# Mutating an antibody Fv against a FAS1 domain-containing protein

Our target is a FAS1 domain-containing protein: MKDIVETAMEAGSFKTLVTAVQAAGLVDALKSPGPFTVFAPNDEAFSKLPAGTVEGLLKDLPKLKSVLTYHVISGKVMSAQAIQLATTQKPARVPTLQGSPVELKLEGLFTKVLYVNNAKVIATDIEATNGVIHVIDSVILPPNM

Our starting binder is an antibody Fv: VH: QVQLQESGPGLVKPSETLSLTCTVSGFSDEPYGDHWVRQAPGKGLEWLGVIYSDGSPDYNTPFTSRLTISVDTSKNQFSLKLSSVTAADTAVYYCARQEFNALQHWGQGTLVTVSS VL: EIVLTQSPDFQSVTPKEKVTITCRASQSVVNVLHWYQQKPDQSPKLLIKHANKLESGIPSRFSGSGSGTDFTLTINSLEAEDAATYYCQQSLLIPFTFGQGTKLEIK

Predicted complex (target, then binder):
């Protein structure tokens, strides 16, 4: 089993995320023992951003670091725990490494689906040595950005 | 190292607004949030709220109607305003900086007494 | 909100003894639980973060363990300077919450 960074690289569907983590100088931080929970936008999620957004972030490293750390929470929060939080509080507000919280909530008529902010969690519980990855279908942005 | 210092009046009359400022000095590249925590005499720690680096706040449930936390980035300060105070609001007020998820750095605390 | 209940509320202890303080959460906080020491007339001081990570400059006689709902702070050989009140605190879920505190006194 590999760490979060190695796991994301091996999967092949997180090329933009991995490039951004490298550019922001966050590789060593995300290889630390954590544990961490990463809400990882896949490459399709990044493609939903307006044209030029990723390029602009790559030229503004403090802002890029802020966006990337907004996708990370401290602790190994498996999907069952995330669902419990979202069920207990509506929504559950969970601080991120960026500082500002994300909101965990369940939505849906028949099958409840986990959301982080407005991003749908589309795959869960990808375990790594230093945490867990949940895949999301869009990039989440800190408030007031 | 990051250092925090509370300032403000030590005496506030009932029904008035308690106003405190925390001045932050030093540098850290860790992501952060800035918190207020209080402690009534002889009692435990009570979390009041936080303001994150993006200017957004969260408040503990009992305080949502009376508490405002704000930031002045030009002065490296954040502040607390607690309206409609009573004797129950007499406490030592601490400012603290969260790094990652822990309250890493604490001010010295300032006693605020609510009395006529 | 997540309620943290510490045990005991108070303990009078002899130097050199092992001291154990527990913190129980009303629901899982995973490992996002921290321990603070507050000496008389001082501000709180972070001892242990994320259940078991000892802060720099804290003596190695302090250790933490646990995950989920049950957590323990241990002082393996109590020293007189350890007379203080100890608080657990969770930061997984807003609002943040503290335990009620455990006061240690030296006999």
């Amino acid at each position: 089993m590999k760490d979060i960074v190695e796991t994301a690289m091996e999967a092949g569907s997180f090329k933009t995320l991995v490039t951004a983590v490298q550019a922001a100088g966050l590789v060593d931080a995300l290889k630390s023992p954590g544990p961490f929970t990463v809400f990882a936008p896949n490459d399709e999620a990044f493609s939903k951003l307006p044209a030029g957004t990723v390029e602009g972030l790559l030229k503004d490293l403090p802002k890029l670091k802020s966006v990337l750390t907004y996708h990370v929470i401290s602790g190994k929060v498996m999907s069952a725990q995330a669902i419990q939080l979202a069920t207990t509080q509506k929504p559950a507000r969970v601080p991120t490494l960026q500082g500002s919280p994300v909101e965990l909530k369940l939505e849906g008529l028949f099958t409840k689906v986990l959301y982080v902010n407005n991003a749908k969690v589309i795959a869960t519980d990808i375990e790594a040595t230093n945490g867990v990855i949940h895949v999301i279908d869009s990039v989440i942005l800190p408030p007031n950005m | 190292q990051v250092q925090l210092q509370e300032s403000g009046p030590g005496l506030v009359k009932p029904s008035e607004t308690l106003s405190l400022t925390c001045t932050v000095s030093g540098f850290s590249d860790e992501p952060y949030g800035d918190h207020w925590v209080r402690q009534a005499p002889g009692k435990g720690l009570e979390w009041l709220g936080v303001i994150y680096s993006d200017g957004s706040p969260d408040y503990n449930t009992p305080f949502t109607s009376r508490l405002t936390i704000s930031v002045d980035t030009s002065k490296n300060q954040f502040s607390l305003k607690l309206s409609s105070v009573t004797a129950a609001d007499t406490a030592v007020y601490y400012c603290a900086r969260q790094e990652f998820n822990a309250l890493q750095h604490w001010g010295q605390g300032t006693l605020v007494t609510v009395s006529s | 909100e997540i309620v943290l209940t510490q045990s005991p509320d108070f303990q009078s202890v002899t130097p050199k003894e092992k001291v154990t303080i527990t913190c129980r959460a009303s629901q899982s906080v995973v490992n996002v639980l921290h321990w603070y020491q507050q000496k008389p007339d001082q501000s709180p001081k972070l001892l242990i973060k994320h259940a078991n990570k000892l802060e720099s400059g804290i003596p190695s006689r302090f250790s933490g363990s646990g995950s989920g709902t049950d957590f323990t702070l241990t002082i393996n050989s109590l020293e007189a300077e350890d007379a203080a009140t100890y608080y657990c605190q969770q930061s997984l879920l807003i609002p943040f919450t503290f335990g009620q505190g455990t006061k240690l006194e030296i006999k």

Numbering is sequential along each chain. HC and LC mark the binder's heavy and light chains, and unprefixed residues are the target's.

At the site, the HC loops cover L97 to P101, along with P143 and N144. The LC loops meet G34 and P35, the stretch from S74, the helical Q81, L85 and Q89, and the strand from A92 to P95.

All structures and binding effects here come from computation, not experiment. Each design modifies the best so far, the incumbent.

## HC P31N

Relative to the start, HC P31N makes the Fv a far better predicted binder. In CDR-H1, proline rests against L97 and Q98, while asparagine keeps only Q98. Two packing contacts go elsewhere, but hydrogen bonds appear from HC D54 to Q98, HC S56 to N144 and LC Q27 to T88. Perhaps removing the rigid proline lets the interface resettle. This becomes the incumbent.

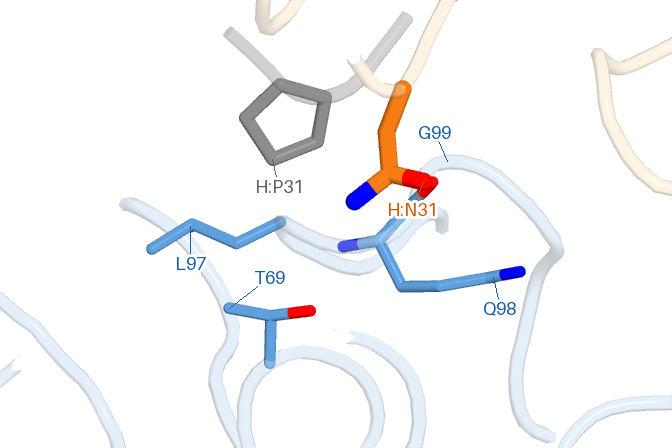
HC P31N near T69, L97 and Q98, with the old side chain gray, the new one orange and target residues blue. In every panel, a dashed line is a polar contact in that particular model; the description keeps to bonds found in a majority of the models.

## LC L92I

Carrying LC L92I, the binder is expected to attach about as firmly as the incumbent. Leucine packs against L85, whereas isoleucine only grazes it and its surroundings. A new backbone hydrogen bond between LC I94 and Q89 may compensate. We keep leucine.

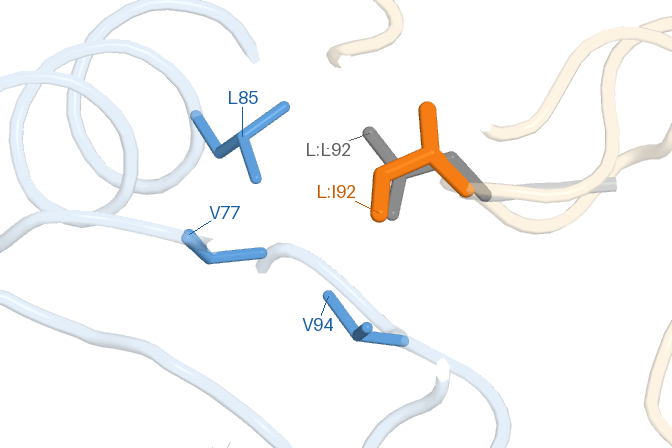
LC L92I beside V77, L85 and V94.

## LC V30L

After LC V30L, predicted affinity is far lower. This CDR-L1 residue keeps G75 and now reaches V77, but LC Q27 loses T88 and LC L92 loses L85. The longer side chain may displace its neighbours. Valine stays.

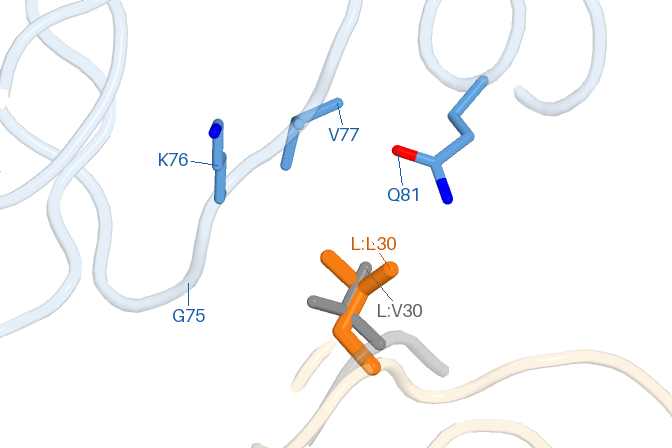
LC V30L near G75, K76, V77 and Q81.

## HC Y52H and LC S28G

With HC Y52H and LC S28G, the modelled binder holds the target far less firmly. Tyrosine lies across G99, S100 and P101, while serine merely brushes Q81. Losing tyrosine's broad ring is a plausible cause, but the mutations come together and the variant cannot be placed reliably. We keep neither.

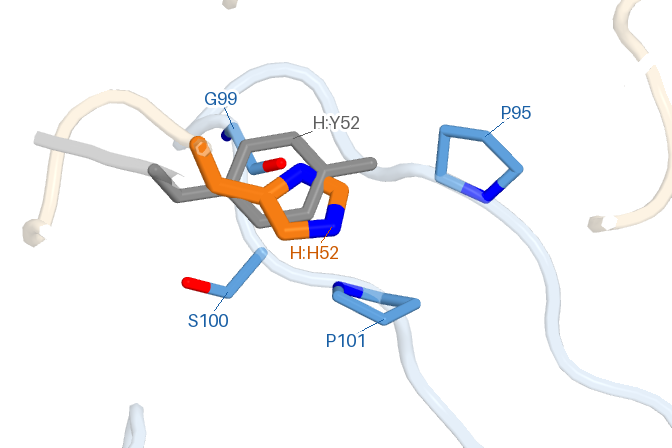
HC Y52H beside G99, S100 and P101.

## LC S28G and LC S91R

Modelled with the target, the variant with LC S28G and LC S91R is seemingly a weaker binder. Glycine gives up the faint Q81 contact, and arginine, like serine before it, only skims P95. LC V30 also leaves G75. A looser loop or an unpartnered charge could be responsible. The incumbent stands.

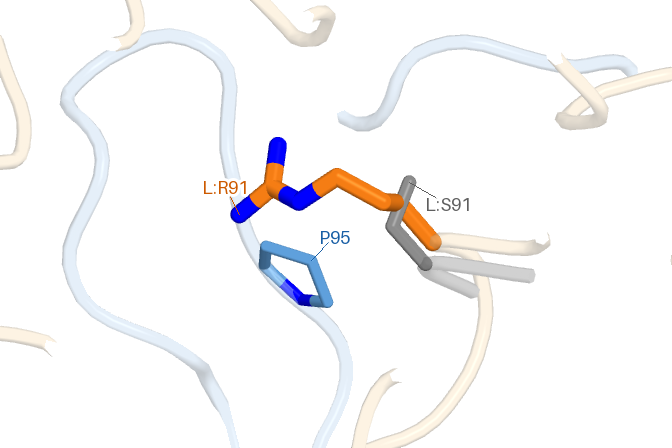
LC S91R next to P95.

## HC N31Y and LC V32Y

Computationally, the binder carrying HC N31Y and LC V32Y compares very unfavorably with the incumbent. Asparagine sits against Q98, and valine just reaches S74. The tyrosines may be too bulky, though without a trustworthy pose their contacts are unknown. Both are dropped.

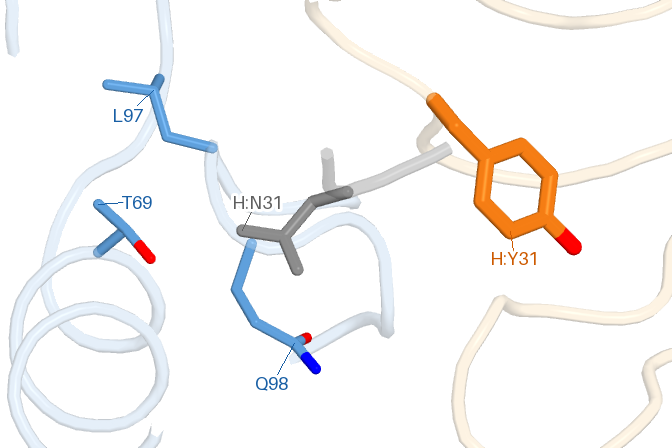
HC N31Y laid onto the incumbent's pose, near T69, L97 and Q98.

## HC S56R

Relative to the incumbent, HC S56R makes a far poorer predicted binder. In CDR-H2, serine's hydrogen bond to N144 gives way to arginine packing against P143, and HC D54 loses its bond to Q98. The long, charged side chain probably disturbs this short-range polar network. Serine stays.

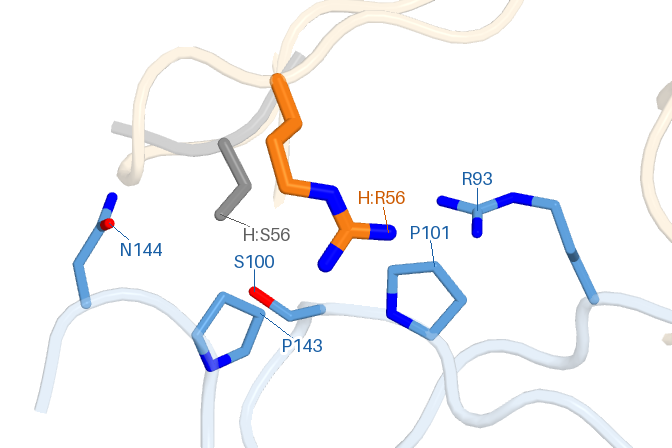
HC S56R near R93, P143 and N144.

## HC N31H, HC F100N and LC N31Y

Carrying HC N31H, HC F100N and LC N31Y, the binder is expected to attach far less firmly. In the incumbent, HC N31 meets Q98, HC F100 covers L97, and LC N31 grazes P35 and G75. Taking a hydrophobic partner from L97 could hurt, but no dependable pose emerges and no single mutation can be blamed. None is kept.

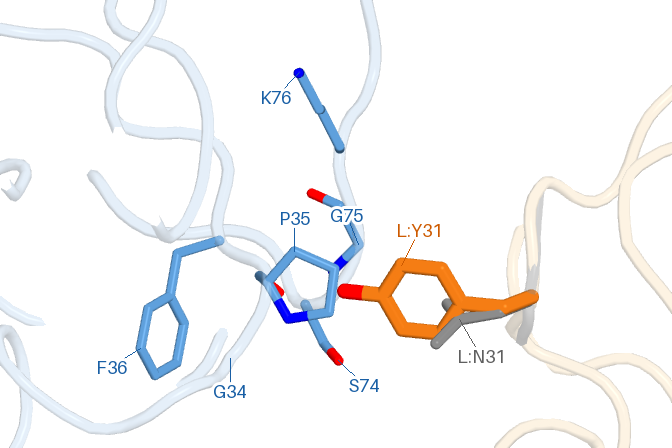
LC N31Y laid onto the incumbent's pose, near P35 and G75.

## HC S56I, LC V30L and LC S91G

After HC S56I, LC V30L and LC S91G, computed affinity is far lower. Isoleucine touches P143 and N144 but cannot make serine's hydrogen bond. Leucine exchanges G75 for V77 and Q81, while glycine still skims P95. The bonds to Q98 and T88 vanish, echoing the single mutations at HC 56 and LC 30. The incumbent remains.

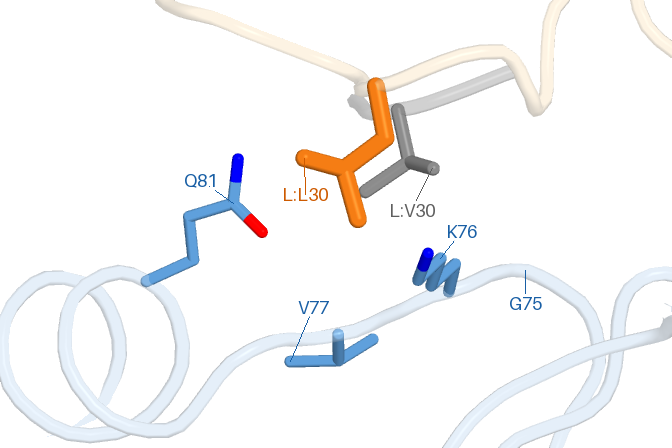
LC V30L with G75, V77 and Q81.

## HC D54E and LC V30T

With HC D54E and LC V30T, the modelled binder holds the target more firmly. The longer glutamate keeps the S100 and N144 hydrogen bonds, loses Q98 and gains packing against P143. Threonine, shaped much like valine, stays on G75. Elsewhere, bonds to S74 and Q81 appear, while those from HC S56 and LC Q27 go, so the latter are evidently dispensable here. We cannot divide the credit, and both mutations enter the incumbent.

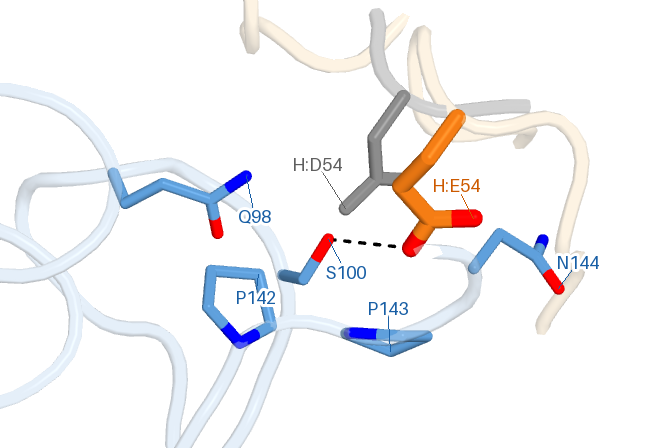
HC D54E among Q98, S100, P143 and N144.

## HC N31G and LC L92W

The modelled variant with HC N31G and LC L92W seems a weaker binder. Glycine retains only a trace of asparagine's contact with Q98. Tryptophan packs against I73, V77, L85 and V94, where leucine now sits loosely, but other LC contacts with Q81, P35 and A92 disappear. Either mutation might carry the cost, and neither is kept.

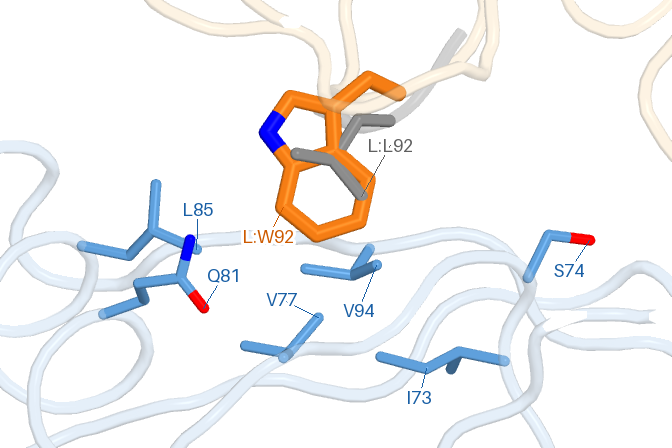
LC L92W facing I73, V77, L85 and V94.

## LC K53R and LC I94M

Computationally, the binder carrying LC K53R and LC I94M binds comparably to the incumbent. Arginine brushes G34 as lysine does. Methionine preserves the packing against R93, P95 and P101 and the main-chain hydrogen bond with R93, which uses no side-chain atoms. The incumbent is unchanged.

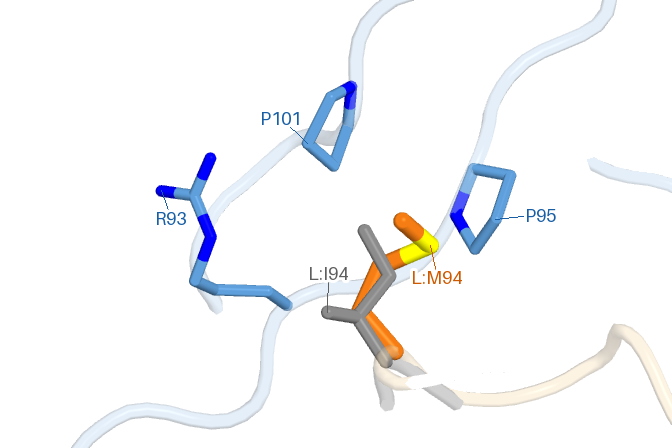
LC I94M beside R93, P95 and P101.

## HC Q98S, LC L92F and LC F96W

Relative to the incumbent, HC Q98S, LC L92F and LC F96W make a better predicted binder. Phenylalanine at LC 92 turns leucine's glancing contacts into packing against V77 and L85, a hydrophobic patch that plausibly suits its ring. Tryptophan at LC 96 loosens the contact with P95, and neither residue at HC 98 steadily touches the target. HC N101 moves its hydrogen bond from S74 to the T96 backbone. All three mutations go forward, their separate contributions unknown.

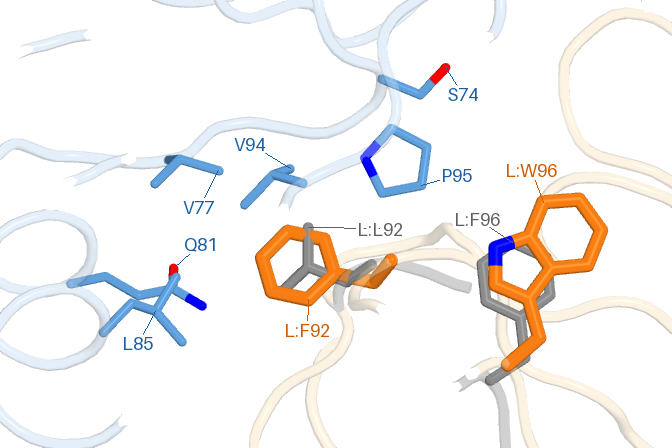
LC L92F and LC F96W near V77, L85 and P95.

## LC L93F

Carrying LC L93F, the binder is expected to attach less firmly. The ring keeps L85 and Q89 but loses A92, suggesting that leucine fits better. New salt bridges from HC D29 and HC E30 to K65 apparently do not compensate. Leucine stays.

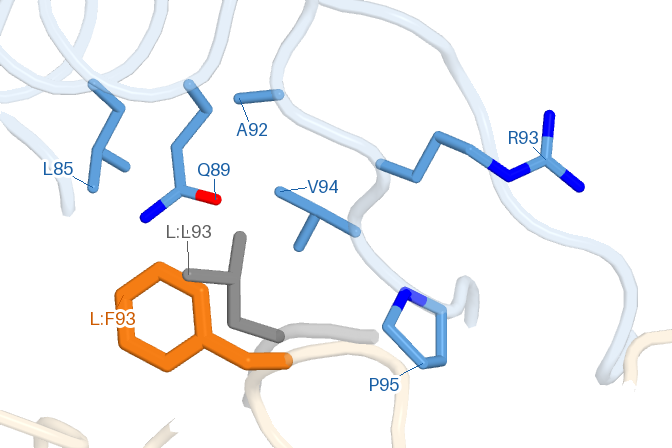
LC L93F beside L85, Q89 and A92.

## HC N101G

After HC N101G, predicted affinity is about the same. Glycine loses the hydrogen bond to the T96 backbone, while LC S28 regains a backbone bond to Q81. The two may offset each other, or both may matter little. We keep the incumbent.

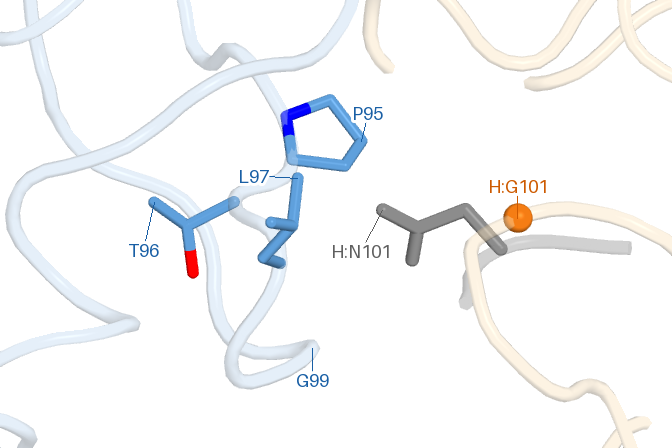
HC N101G near P95, T96 and L97.

## The final design

The best design carries HC P31N, HC D54E, HC Q98S, LC V30T, LC L92F and LC F96W: VH: QVQLQESGPGLVKPSETLSLTCTVSGFSDENYGDHWVRQAPGKGLEWLGVIYSEGSPDYNTPFTSRLTISVDTSKNQFSLKLSSVTAADTAVYYCARSEFNALQHWGQGTLVTVSS VL: EIVLTQSPDFQSVTPKEKVTITCRASQSVTNVLHWYQQKPDQSPKLLIKHANKLESGIPSRFSGSGSGTDFTLTINSLEAEDAATYYCQQSFLIPWTFGQGTKLEIK

It is predicted to bind far better than the start, with a confidently modelled interface in which HC N31 also hydrogen-bonds to T69.

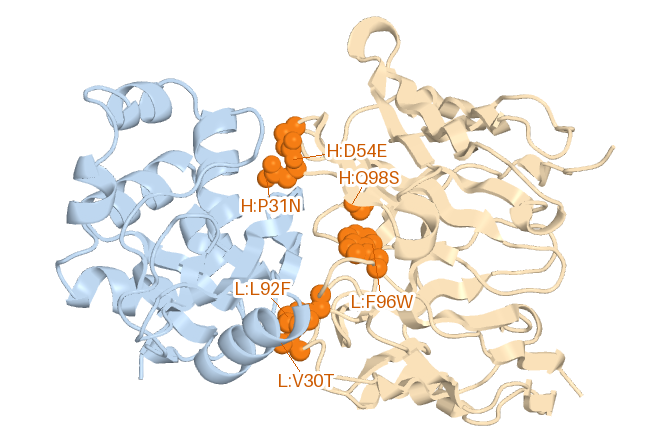
The final complex, with the target pale blue, the binder pale orange and mutated side chains as orange spheres.

## What this target wants

On the heavy chain, the predictions favor asparagine at HC 31, the only improvement isolated by a single mutation. They also favor keeping tyrosine at HC 52 over G99 to P101, and small, polar serine at HC 56. Glutamate at HC 54 reaches S100 and N144, though its gain is shared with LC V30T. HC D58, never varied, supplies a salt bridge to R93.

On the light chain, they favor a compact, branched residue at LC 30 against G75, and a hydrophobic CDR-L3. That means phenylalanine at LC 92 on V77 and L85, tested only in combination, leucine at LC 93, and isoleucine or methionine at LC 94, whose backbone pairs with R93.

The predictions argue against leucine at LC 30, arginine at HC 56 and phenylalanine at LC 93. Less certainly, because other mutations accompany them, they disfavor rings or glycine at HC 31 and replacements of HC Y52, HC F100, LC S28 or LC S91. A larger side chain often gains a contact while its neighbours lose theirs, so judge each mutation across the whole interface.